Designing an antibody against the RNA polymerase subunit Rpo4

How does an antibody hold a surface that mixes opposite charges with oily patches? This site, formed by helices and loops, places lysines near acidic residues, with leucines among them. A charge that attracts one neighbor may repel another, and burying a polar group costs energy unless it finds a partner.

The target is Rpo4, a DNA-directed RNA polymerase subunit from TACK group archaea, or possibly one domain of it: MSFKVLSKKPITIHEAKEMLAKAVEGMDLESDQLLLRTLDYLSKFSKIDGQTARRIVERLVAEVELTEEEAVEVVNILPGTVEELRTITNGWRKMMKTETLEKILHILAEETGKKS

The starting binder is an antibody Fv: VH: EVQLQQSGPELVQPGASVKISCKTSGYTLTVDDMHWVKQSHGKSLEWIGGILYGNGDTSYKQSFKDKATLTVDKSSSTAYMELNSLTSEDSAVYYCATGNLAYWGQGTLVTVSA VL: DILLTQSPAILSVSPGERVSFSCRASQSVYLFLHWFQQRINGSPRLLIEYARFSFSGIPSRFSGSGSGTDFTLTINSVESEDIADYYCQQSWLMPYTFGSGTKLEIK

This is the structural model for those sequences.
């Protein structure tokens, strides 16, 4: 069976970690330093699961009108303050109102706070 | 060989603060993180929080969010945990650990007494 | 928070016996489950990382299996030096969590 790639969509690092975790879960693996290093790396950067990450991306696109690429960048970092968020948005070549940045942080807080 | 050396035991009064150090020696990846774990006498291990050496990002268990503060000094390969407003409930052995908890310090006994 | 339930609380076995430790997670942690040994007055010692991979220097009598929510640590032939508490720990999501432990006794 063959597949065509119809489009490329950006995914978050949290989704990538989950995809890798699923792919290796059922495999009969021998010990491998590269595999272990990859799993270590993904463990350090994953603060939320892939479903939560995708939900946040969708909300940022729909409610704040970010592009998917912009939303993914925000979700990969999960900024906690306006200052942290500005370090991300300064590279977008857009003027971002503080009100918009606070809305982004509110969405992040809602979605990560629902996960106790 | 990777080694984590913690600061020595602390005997402190209620309400005080304590700052525990954890110095890493040997070859360690610069993107590694440091975790802190509490063990009260006769009880299981409890993760307090972790900090990334690279950017100082922290994560805390909710119950320790207002109790513990994690910092790092990259130039000296030393991580710190400060515990504030100590009570008898904070008396425990505290461990630092890195390399996805592969390497552990020797533990620091904190005793909070009247 | 991901709960890790270890059973039984105490295992009492004779030298040379095969023993198994159980750890169950409240949600899938995939392979991000690790096993530790803690002898009296000692620091935790990593035995098995990522459910099934022996850490460097760990005796071959220790092995791990499982994925998802059900995990097993096995000691093929127990030795007297294996008297300790054994903990599982997940690193799938923060906060990281530990099981309550299983005490191994040699009778």
């Amino acid at each position: 069976m063959s597949f065509k790639v119809l489009s490329k969509k950006p995914i978050t690092i949290h989704e990538a970690k989950e995809m890798l975790a699923k792919a290796v879960e059922g495999m009969d693996l021998e010990s491998d330093q590269l595999l272990l290093r990859t799993l270590d790396y993904l463990s350090k950067f994953s603060k939320i699961d892939g479903q939560t990450a995708r939900r946040i991306v969708e909300r940022l696109v729909a409610e704040v009108e970010l592009t998917e690429e912009e939303a993914v960048e925000v979700v990969n970092i999960l900024p906690g303050t306006v200052e942290e968020l500005r370090t991300i948005t300064n590279g977008w070549r857009k003027m971002m109102k503080t009100e918009t940045l606070e809305k982004i942080l509110h969405i992040l807080a809602e979605e990560t706070g629902k996960k106790s | 060989e990777v080694q984590l050396q913690q600061s020595g035991p602390e005997l402190v009064q209620p309400g005080a603060s304590v700052k525990i150090s954890c110095k890493t020696s040997g070859y360690t990846l610069t993107v590694d993180d440091m975790h802190w774990v509490k063990q009260s006498h006769g009880k299981s291990l409890e993760w307090i929080g972790g900090i990334l050496y690279g950017n100082g990002d922290t994560s805390y268990k909710q119950s320790f969010k207002d109790k513990a503060t994690l910092t790092v000094d990259k130039s000296s390969s030393t991580a710190y945990m400060e515990l504030n407003s100590l009570t008898s409930e904070d008396s425990a052995v505290y461990y630092c650990a890195t390399g996805n908890l592969a390497y552990w310090g020797q533990g620091t006994l904190v005793t909070v007494s009247a | 928070d991901i709960l890790l339930t270890q059973s039984p609380a105490i295992l009492s076995v004779s030298p040379g016996e095969r023993v198994s430790f159980s750890c169950r997670a409240s949600q899938s942690v995939y392979l991000f489950l690790h096993w530790f040994q803690q002898r009296i007055n000692g620091s935790p010692r990593l035995l098995i990382e990522y459910a099934r991979f022996s850490f460097s220097g760990i005796p071959s009598r220790f092995s791990g299996s499982g994925s998802g929510t059900d995990f097993t640590l096995t000691i093929n032939s127990v030795e007297s030096e294996d008297i300790a508490d054994y903990y599982c720990q997940q690193s799938w999501l923060m906060p990281y969590t530990f099981g309550s432990g299983t005490k191994l006794e040699i009778k």

All structures and binding effects here are computed, not measured, and may be mistaken. Antibody residues are marked VH or VL and numbered sequentially along each chain. Each variant is compared with the parent sequence, the best design up to that point.

What is your call on VL tyrosine 50 to glutamate: keep, cut or indifferent?

Result: Cut; predicted binding worsens sharply. The tyrosine, in CDR-L2, rests against the target's Leu36 and Leu39 and hydrogen-bonds to Asp40. With glutamate, no reliable bound arrangement emerges. Losing the ring and bringing a negative charge near Asp40 are both plausible causes.

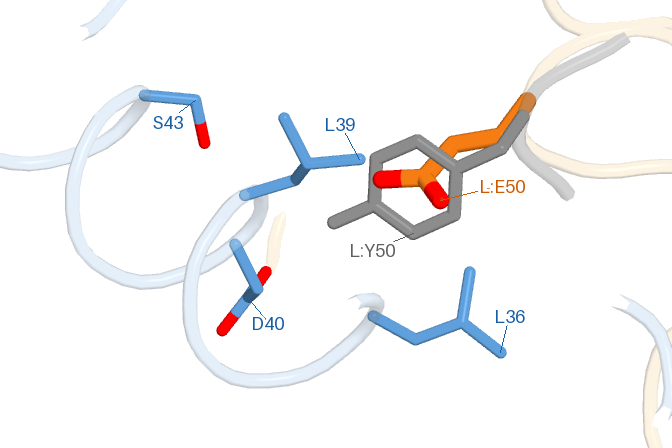
VL tyrosine 50 to glutamate beside target Leu36, Leu39, Asp40 and Ser43, with the old side chain gray, the new one orange and target residues blue. These views use one predicted model apiece and draw its polar contacts as dashes; the description keeps to bonds found in a majority of the models.

Should VH glycine 99 to asparagine, VL tryptophan 92 to glutamate and VL methionine 94 to histidine together be considered a gain-of-binding variant?

Result: Yes, it gains predicted binding and becomes the parent sequence. In CDR-L3, VL Glu92 gives up tryptophan's packing on target Lys17 and Ala21 but forms a salt bridge with Lys17, despite the like charge of target Glu18 nearby. The other two positions had no stable contact. Now VH Asn99 hydrogen-bonds to target Lys44, while VL His94 lies against target Lys47 and pairs with its backbone. The credit cannot be divided among the three.

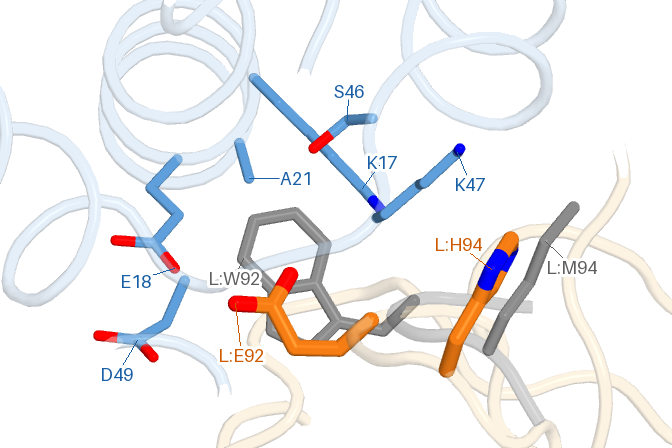
VL tryptophan 92 to glutamate and methionine 94 to histidine, with target Lys17, Glu18, Ala21 and Lys47.

May I ask whether VL glutamate 49 to aspartate is bad news for binding?

Result: Yes, the prediction is worse, and glutamate stays. Either acid at this framework position sits near target Asp40, so shortening it leaves the repulsion in place. Its neighbor VL Tyr50 also loses a hydrogen bond to the backbone of target Leu39, suggesting a disturbance of the local fit.

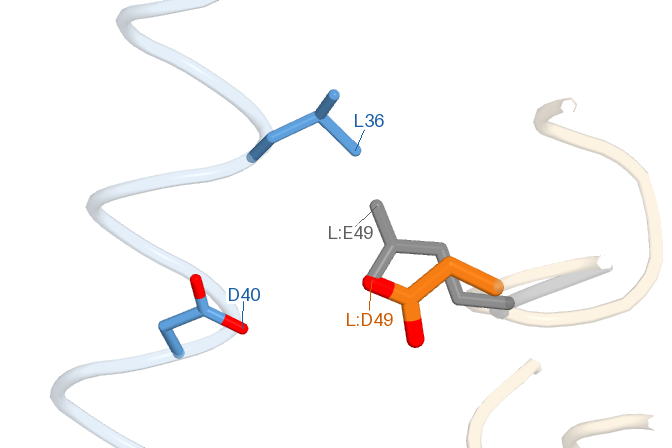
VL glutamate 49 to aspartate, with target Leu36 and Asp40.

Tell me, does VL tyrosine 96 to tryptophan compromise binding?

Result: It doesn't; predicted binding strengthens, and the substitution joins the parent sequence. The tyrosine hydrogen-bonded to the backbone of target Ser43, whereas tryptophan only grazes that residue, and some contacts elsewhere disappear. The contacts do not explain this gain.

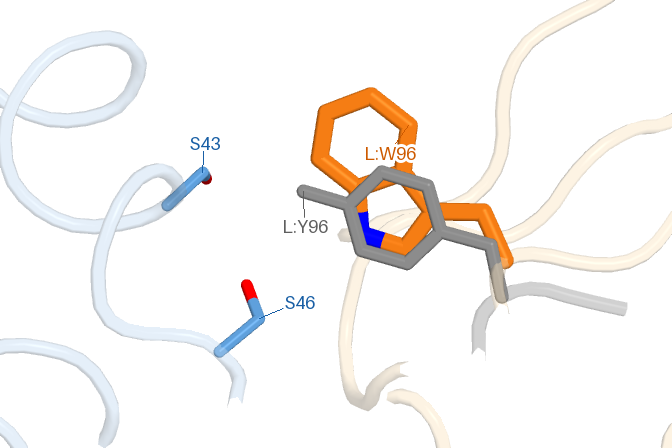
VL tyrosine 96 to tryptophan, with target Ser43 and Ser46.

Would you keep or cut the combination of VH aspartate 32 to glutamate, VH leucine 52 to isoleucine and VL tyrosine 50 to glycine?

Result: Cut; modelled binding worsens. VH Glu32 preserves the salt bridge to target Lys44, and VH Ile52 meets target Phe45 where leucine only brushed Lys44. VL Gly50 loses the tyrosine's contacts with target Leu39 and Asp40. That loss is the likeliest cause, though this variant does not isolate it.

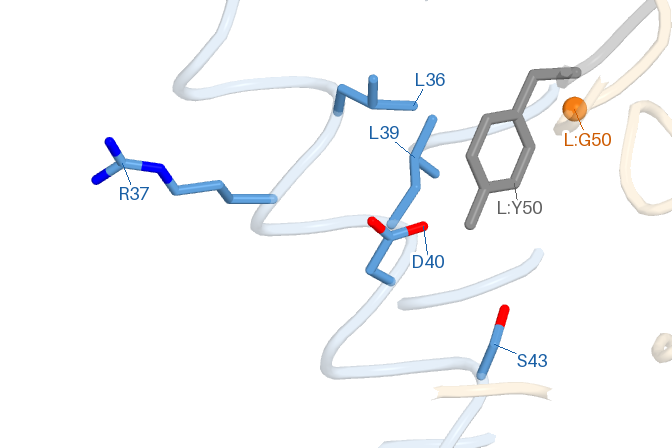
VL tyrosine 50 to glycine, with target Leu36, Leu39, Asp40 and Ser43.

Does VL serine 91 to alanine count as a gain-of-binding substitution?

Result: Yes, it gains computed binding and is carried forward. Serine made only glancing contact with target Lys17 and Ser43. With alanine, the backbone here hydrogen-bonds to target Lys17 and Ser46, and the backbone of VH Thr58 gains a bond to target Lys47. Removing a poorly used hydroxyl may let CDR-L3 settle more snugly.

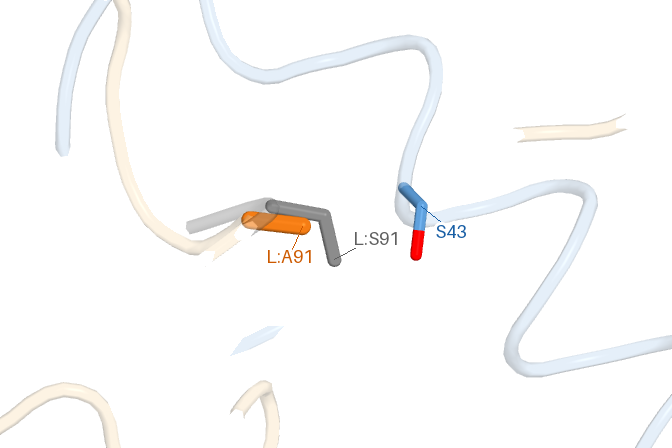
VL serine 91 to alanine, with target Ser43.

Is VH asparagine 100 to isoleucine bad news for the binder?

Result: Yes, predicted binding falls, so the parent sequence stands. This CDR-H3 asparagine hydrogen-bonds to the backbone of target Asp40. Isoleucine presses against Asp40, Ser43 and Lys44, but its side chain cannot make that bond, and the salt bridge from VH Asp33 to Lys44 is also lost. Extra packing seems a poor exchange on this polar patch.

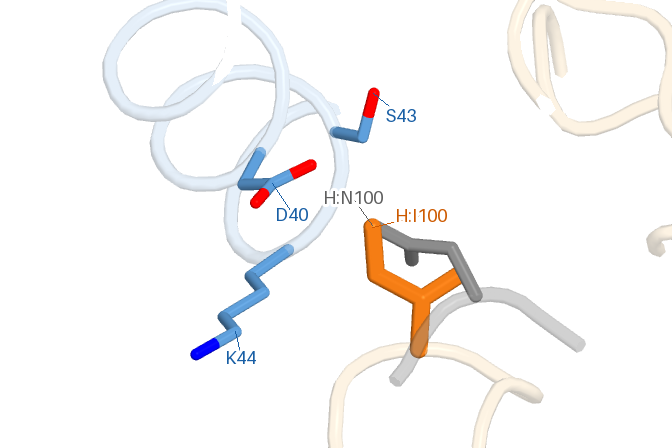
VH asparagine 100 to isoleucine, with target Asp40, Ser43 and Lys44.

Tell me if VH threonine 58 to isoleucine, VL leucine 31 to tryptophan and VL tyrosine 50 to arginine together compromise binding.

Result: Yes, severely in the prediction, and all are dropped. VL Trp31 extends leucine's contact with target Val24 to Ala21, Leu29 and Leu39, while VH Ile58 loses the backbone bond to target Lys47. VL Arg50 forms a salt bridge with target Asp40 but gives up tyrosine's hydrogen bonds and its packing on Leu36 and Leu39. Blame cannot be assigned, but the new charge pair does not rescue the variant.

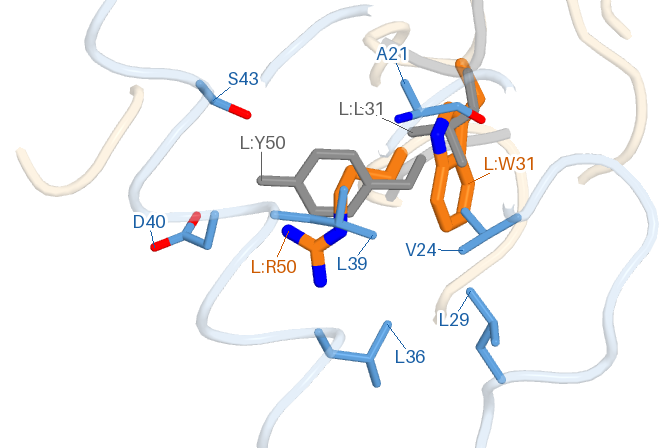
VL tyrosine 50 to arginine and leucine 31 to tryptophan, with target Ala21, Val24, Leu39 and Asp40.

Give me a call on VL tyrosine 30 to arginine: keep, cut or indifferent?

Result: Cut; expected binding drops steeply. This CDR-L1 tyrosine hydrogen-bonds to target Glu18 and lies across Glu18 and Ala21. Arginine touches Glu18 without forming a salt bridge and leaves Ala21. The ring probably offers a fit that opposite charge alone cannot replace.

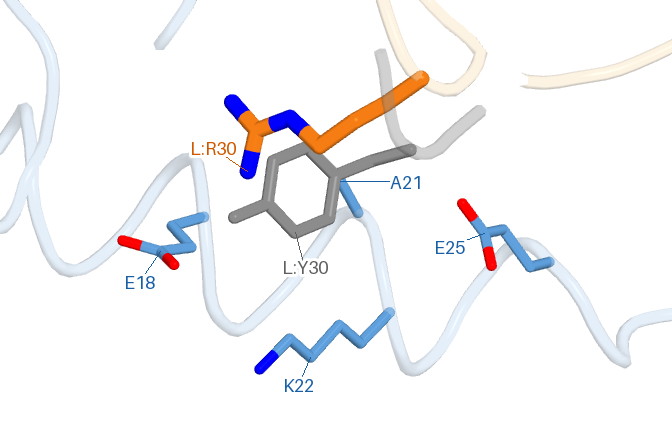
VL tyrosine 30 to arginine, with target Glu18, Ala21, Lys22 and Glu25.

Should VL tyrosine 50 to isoleucine be considered a gain-of-binding variant?

Result: No, it loses much predicted binding and is set aside. Isoleucine still reaches target Leu36 and Leu39, but the hydrogen bonds to Leu39, Asp40 and Ser43 vanish. Alongside the glutamate, glycine and arginine variants, this suggests that the position needs both tyrosine's hydrophobic ring and its hydrogen bonding.

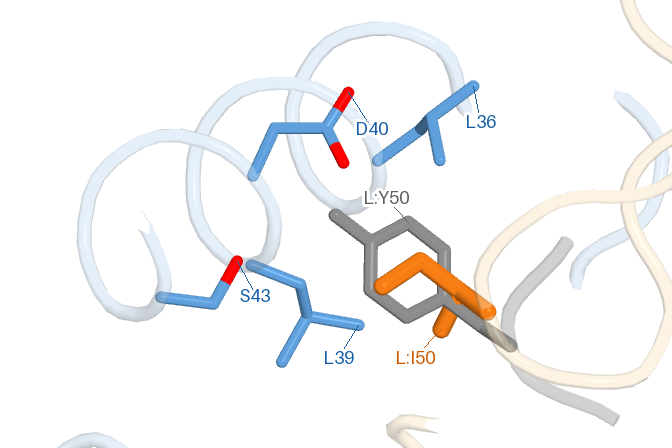
VL tyrosine 50 to isoleucine, with target Leu36, Leu39, Asp40 and Ser43.

Might VL phenylalanine 32 to leucine be bad news for binding?

Result: Yes, modelled binding weakens, and phenylalanine remains. Its ring spans target Lys17, Ala21 and Leu39. Leucine keeps the first two but loses Leu39, presumably because the smaller side chain falls short.

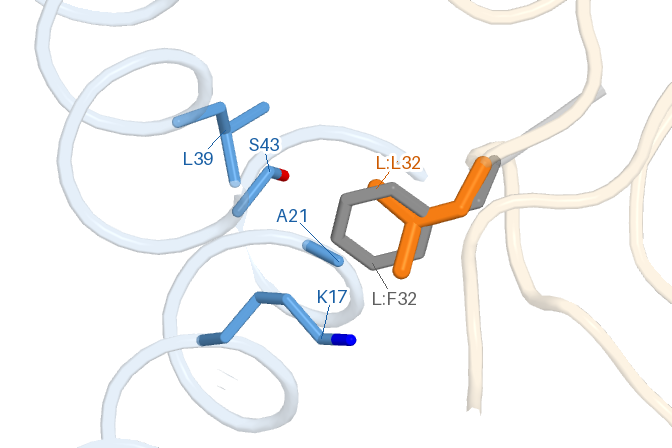
VL phenylalanine 32 to leucine, with target Lys17, Ala21 and Leu39.

Does VH aspartate 33 to glutamate compromise binding?

Result: Yes, predicted binding suffers greatly, and the variant is dropped. This CDR-H1 aspartate forms a salt bridge with target Lys44. Glutamate has the same charge, yet gives no dependable model of the complex. There may be no room for its extra carbon, though no contacts are available to confirm that.

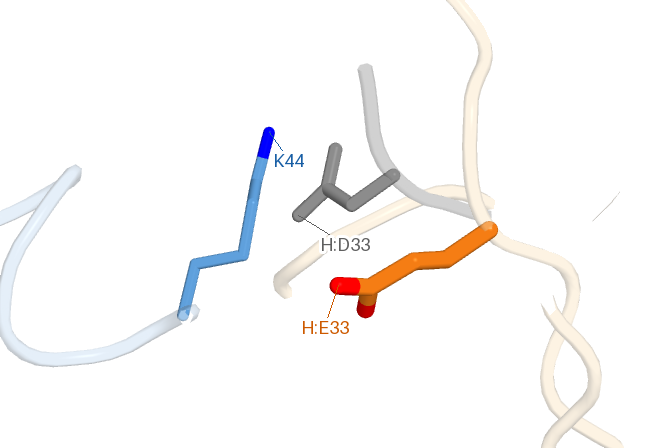
VH aspartate 33 to glutamate, with target Lys44.

What is your call on VH asparagine 100 to glycine, combined with VL alanine 91 to asparagine and VL histidine 94 to valine?

Result: Cut; computed binding is much worse. VH Gly100 loses the bond to the backbone of target Asp40. VL Asn91 trades backbone bonds to target Lys17 and Ser46 for a hydrogen bond to Ser43. VL Val94 retains histidine's backbone pairing with Ser46 and contact with Lys47, and adds target Phe45. The lost bonds are plausible culprits, but their effects cannot be separated.

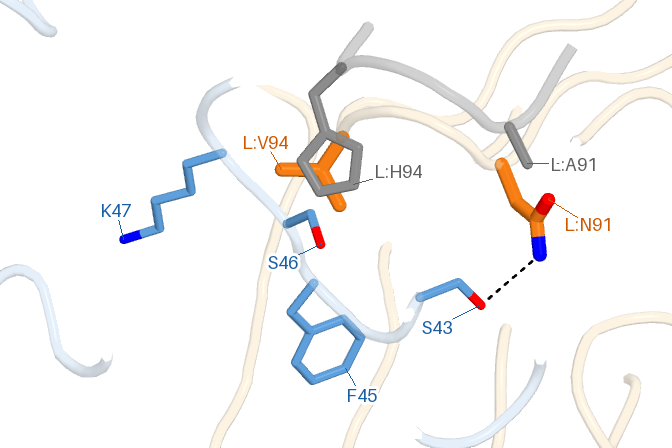
VL histidine 94 to valine and alanine 91 to asparagine, with target Ser43, Phe45, Ser46 and Lys47.

Is VH asparagine 100 to aspartate a gain-of-binding substitution?

Result: No, the predicted loss is large, and asparagine is retained. Aspartate has nearly the same shape and touches target Lys44, but it loses the backbone bond to target Asp40 and puts a like charge beside it. Repulsion probably compounds the missing bond, which would explain why it fares worse than isoleucine.

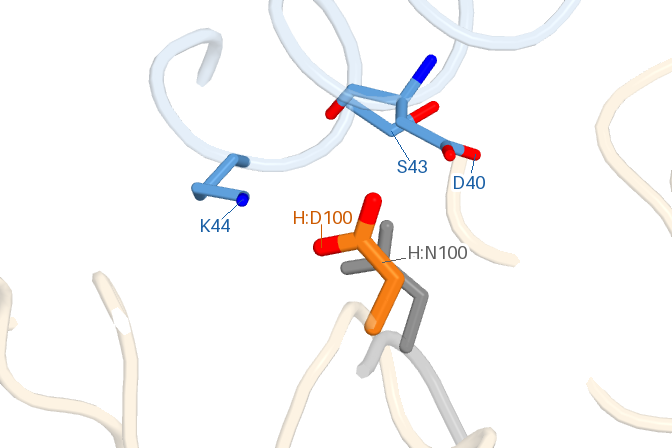
VH asparagine 100 to aspartate, with target Asp40, Ser43 and Lys44.

May I ask whether VH aspartate 57 to tyrosine, threonine 58 to aspartate and asparagine 100 to tyrosine together are bad news?

Result: Yes, very bad news for predicted binding, and none is kept. VH Tyr57 exchanges a salt bridge with target Lys47 for hydrogen bonds and packing at Lys47 and Ile77. VH Asp58 loses the backbone bond to Lys47. VH Tyr100 leans on target Asp40 and Lys44 without asparagine's hydrogen bond. The shares are unknown, but every replacement tried at VH 100 loses that bond.

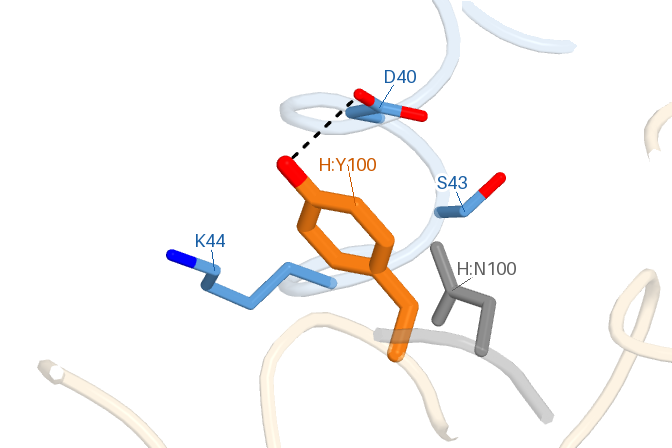
VH asparagine 100 to tyrosine, with target Asp40, Ser43 and Lys44.

The best design overall carries VH Asn99 and VL Ala91, Glu92, His94 and Trp96. It is predicted to bind far better than the start, with a confidently modelled interface: VH: EVQLQQSGPELVQPGASVKISCKTSGYTLTVDDMHWVKQSHGKSLEWIGGILYGNGDTSYKQSFKDKATLTVDKSSSTAYMELNSLTSEDSAVYYCATNNLAYWGQGTLVTVSA VL: DILLTQSPAILSVSPGERVSFSCRASQSVYLFLHWFQQRINGSPRLLIEYARFSFSGIPSRFSGSGSGTDFTLTINSVESEDIADYYCQQAELHPWTFGSGTKLEIK

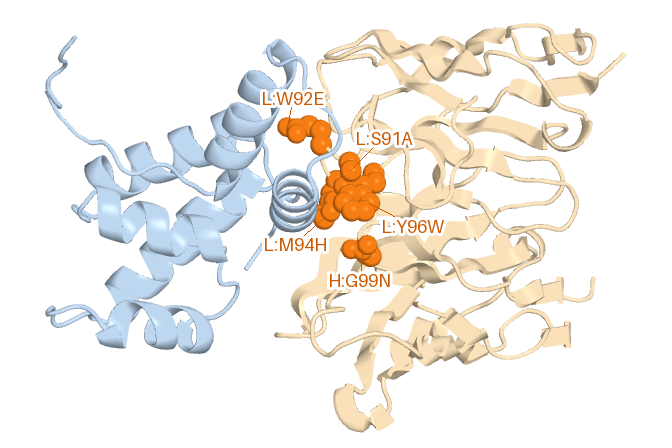
The final complex, with the target pale blue, the binder pale orange and side chains that differ from the start as orange spheres.

So what does this target want? The predictions favor aromatic side chains against its helices: VL Tyr50 covering Leu36 and Leu39 while hydrogen-bonding around Asp40, VL Phe32 reaching Leu39, and VL Tyr30 on Glu18 and Ala21. They favor a neutral hydrogen-bond donor, VH Asn100, at the backbone of target Asp40. Acids meet the target's lysines, with VH Asp32 and Asp33 at Lys44, VH Asp57 at Lys47 and VL Glu92 at Lys17, although only Asp33 is tested alone. In CDR-L3, the models prefer small, nonpolar VL Ala91 and the larger VL Trp96, which join VL His94 in bonding to target Ser46.

The predictions argue against adding negative charge beside target Asp40, trading the contacting rings for charged or smaller side chains, and changing the length of the acids at VH 33 and VL 49.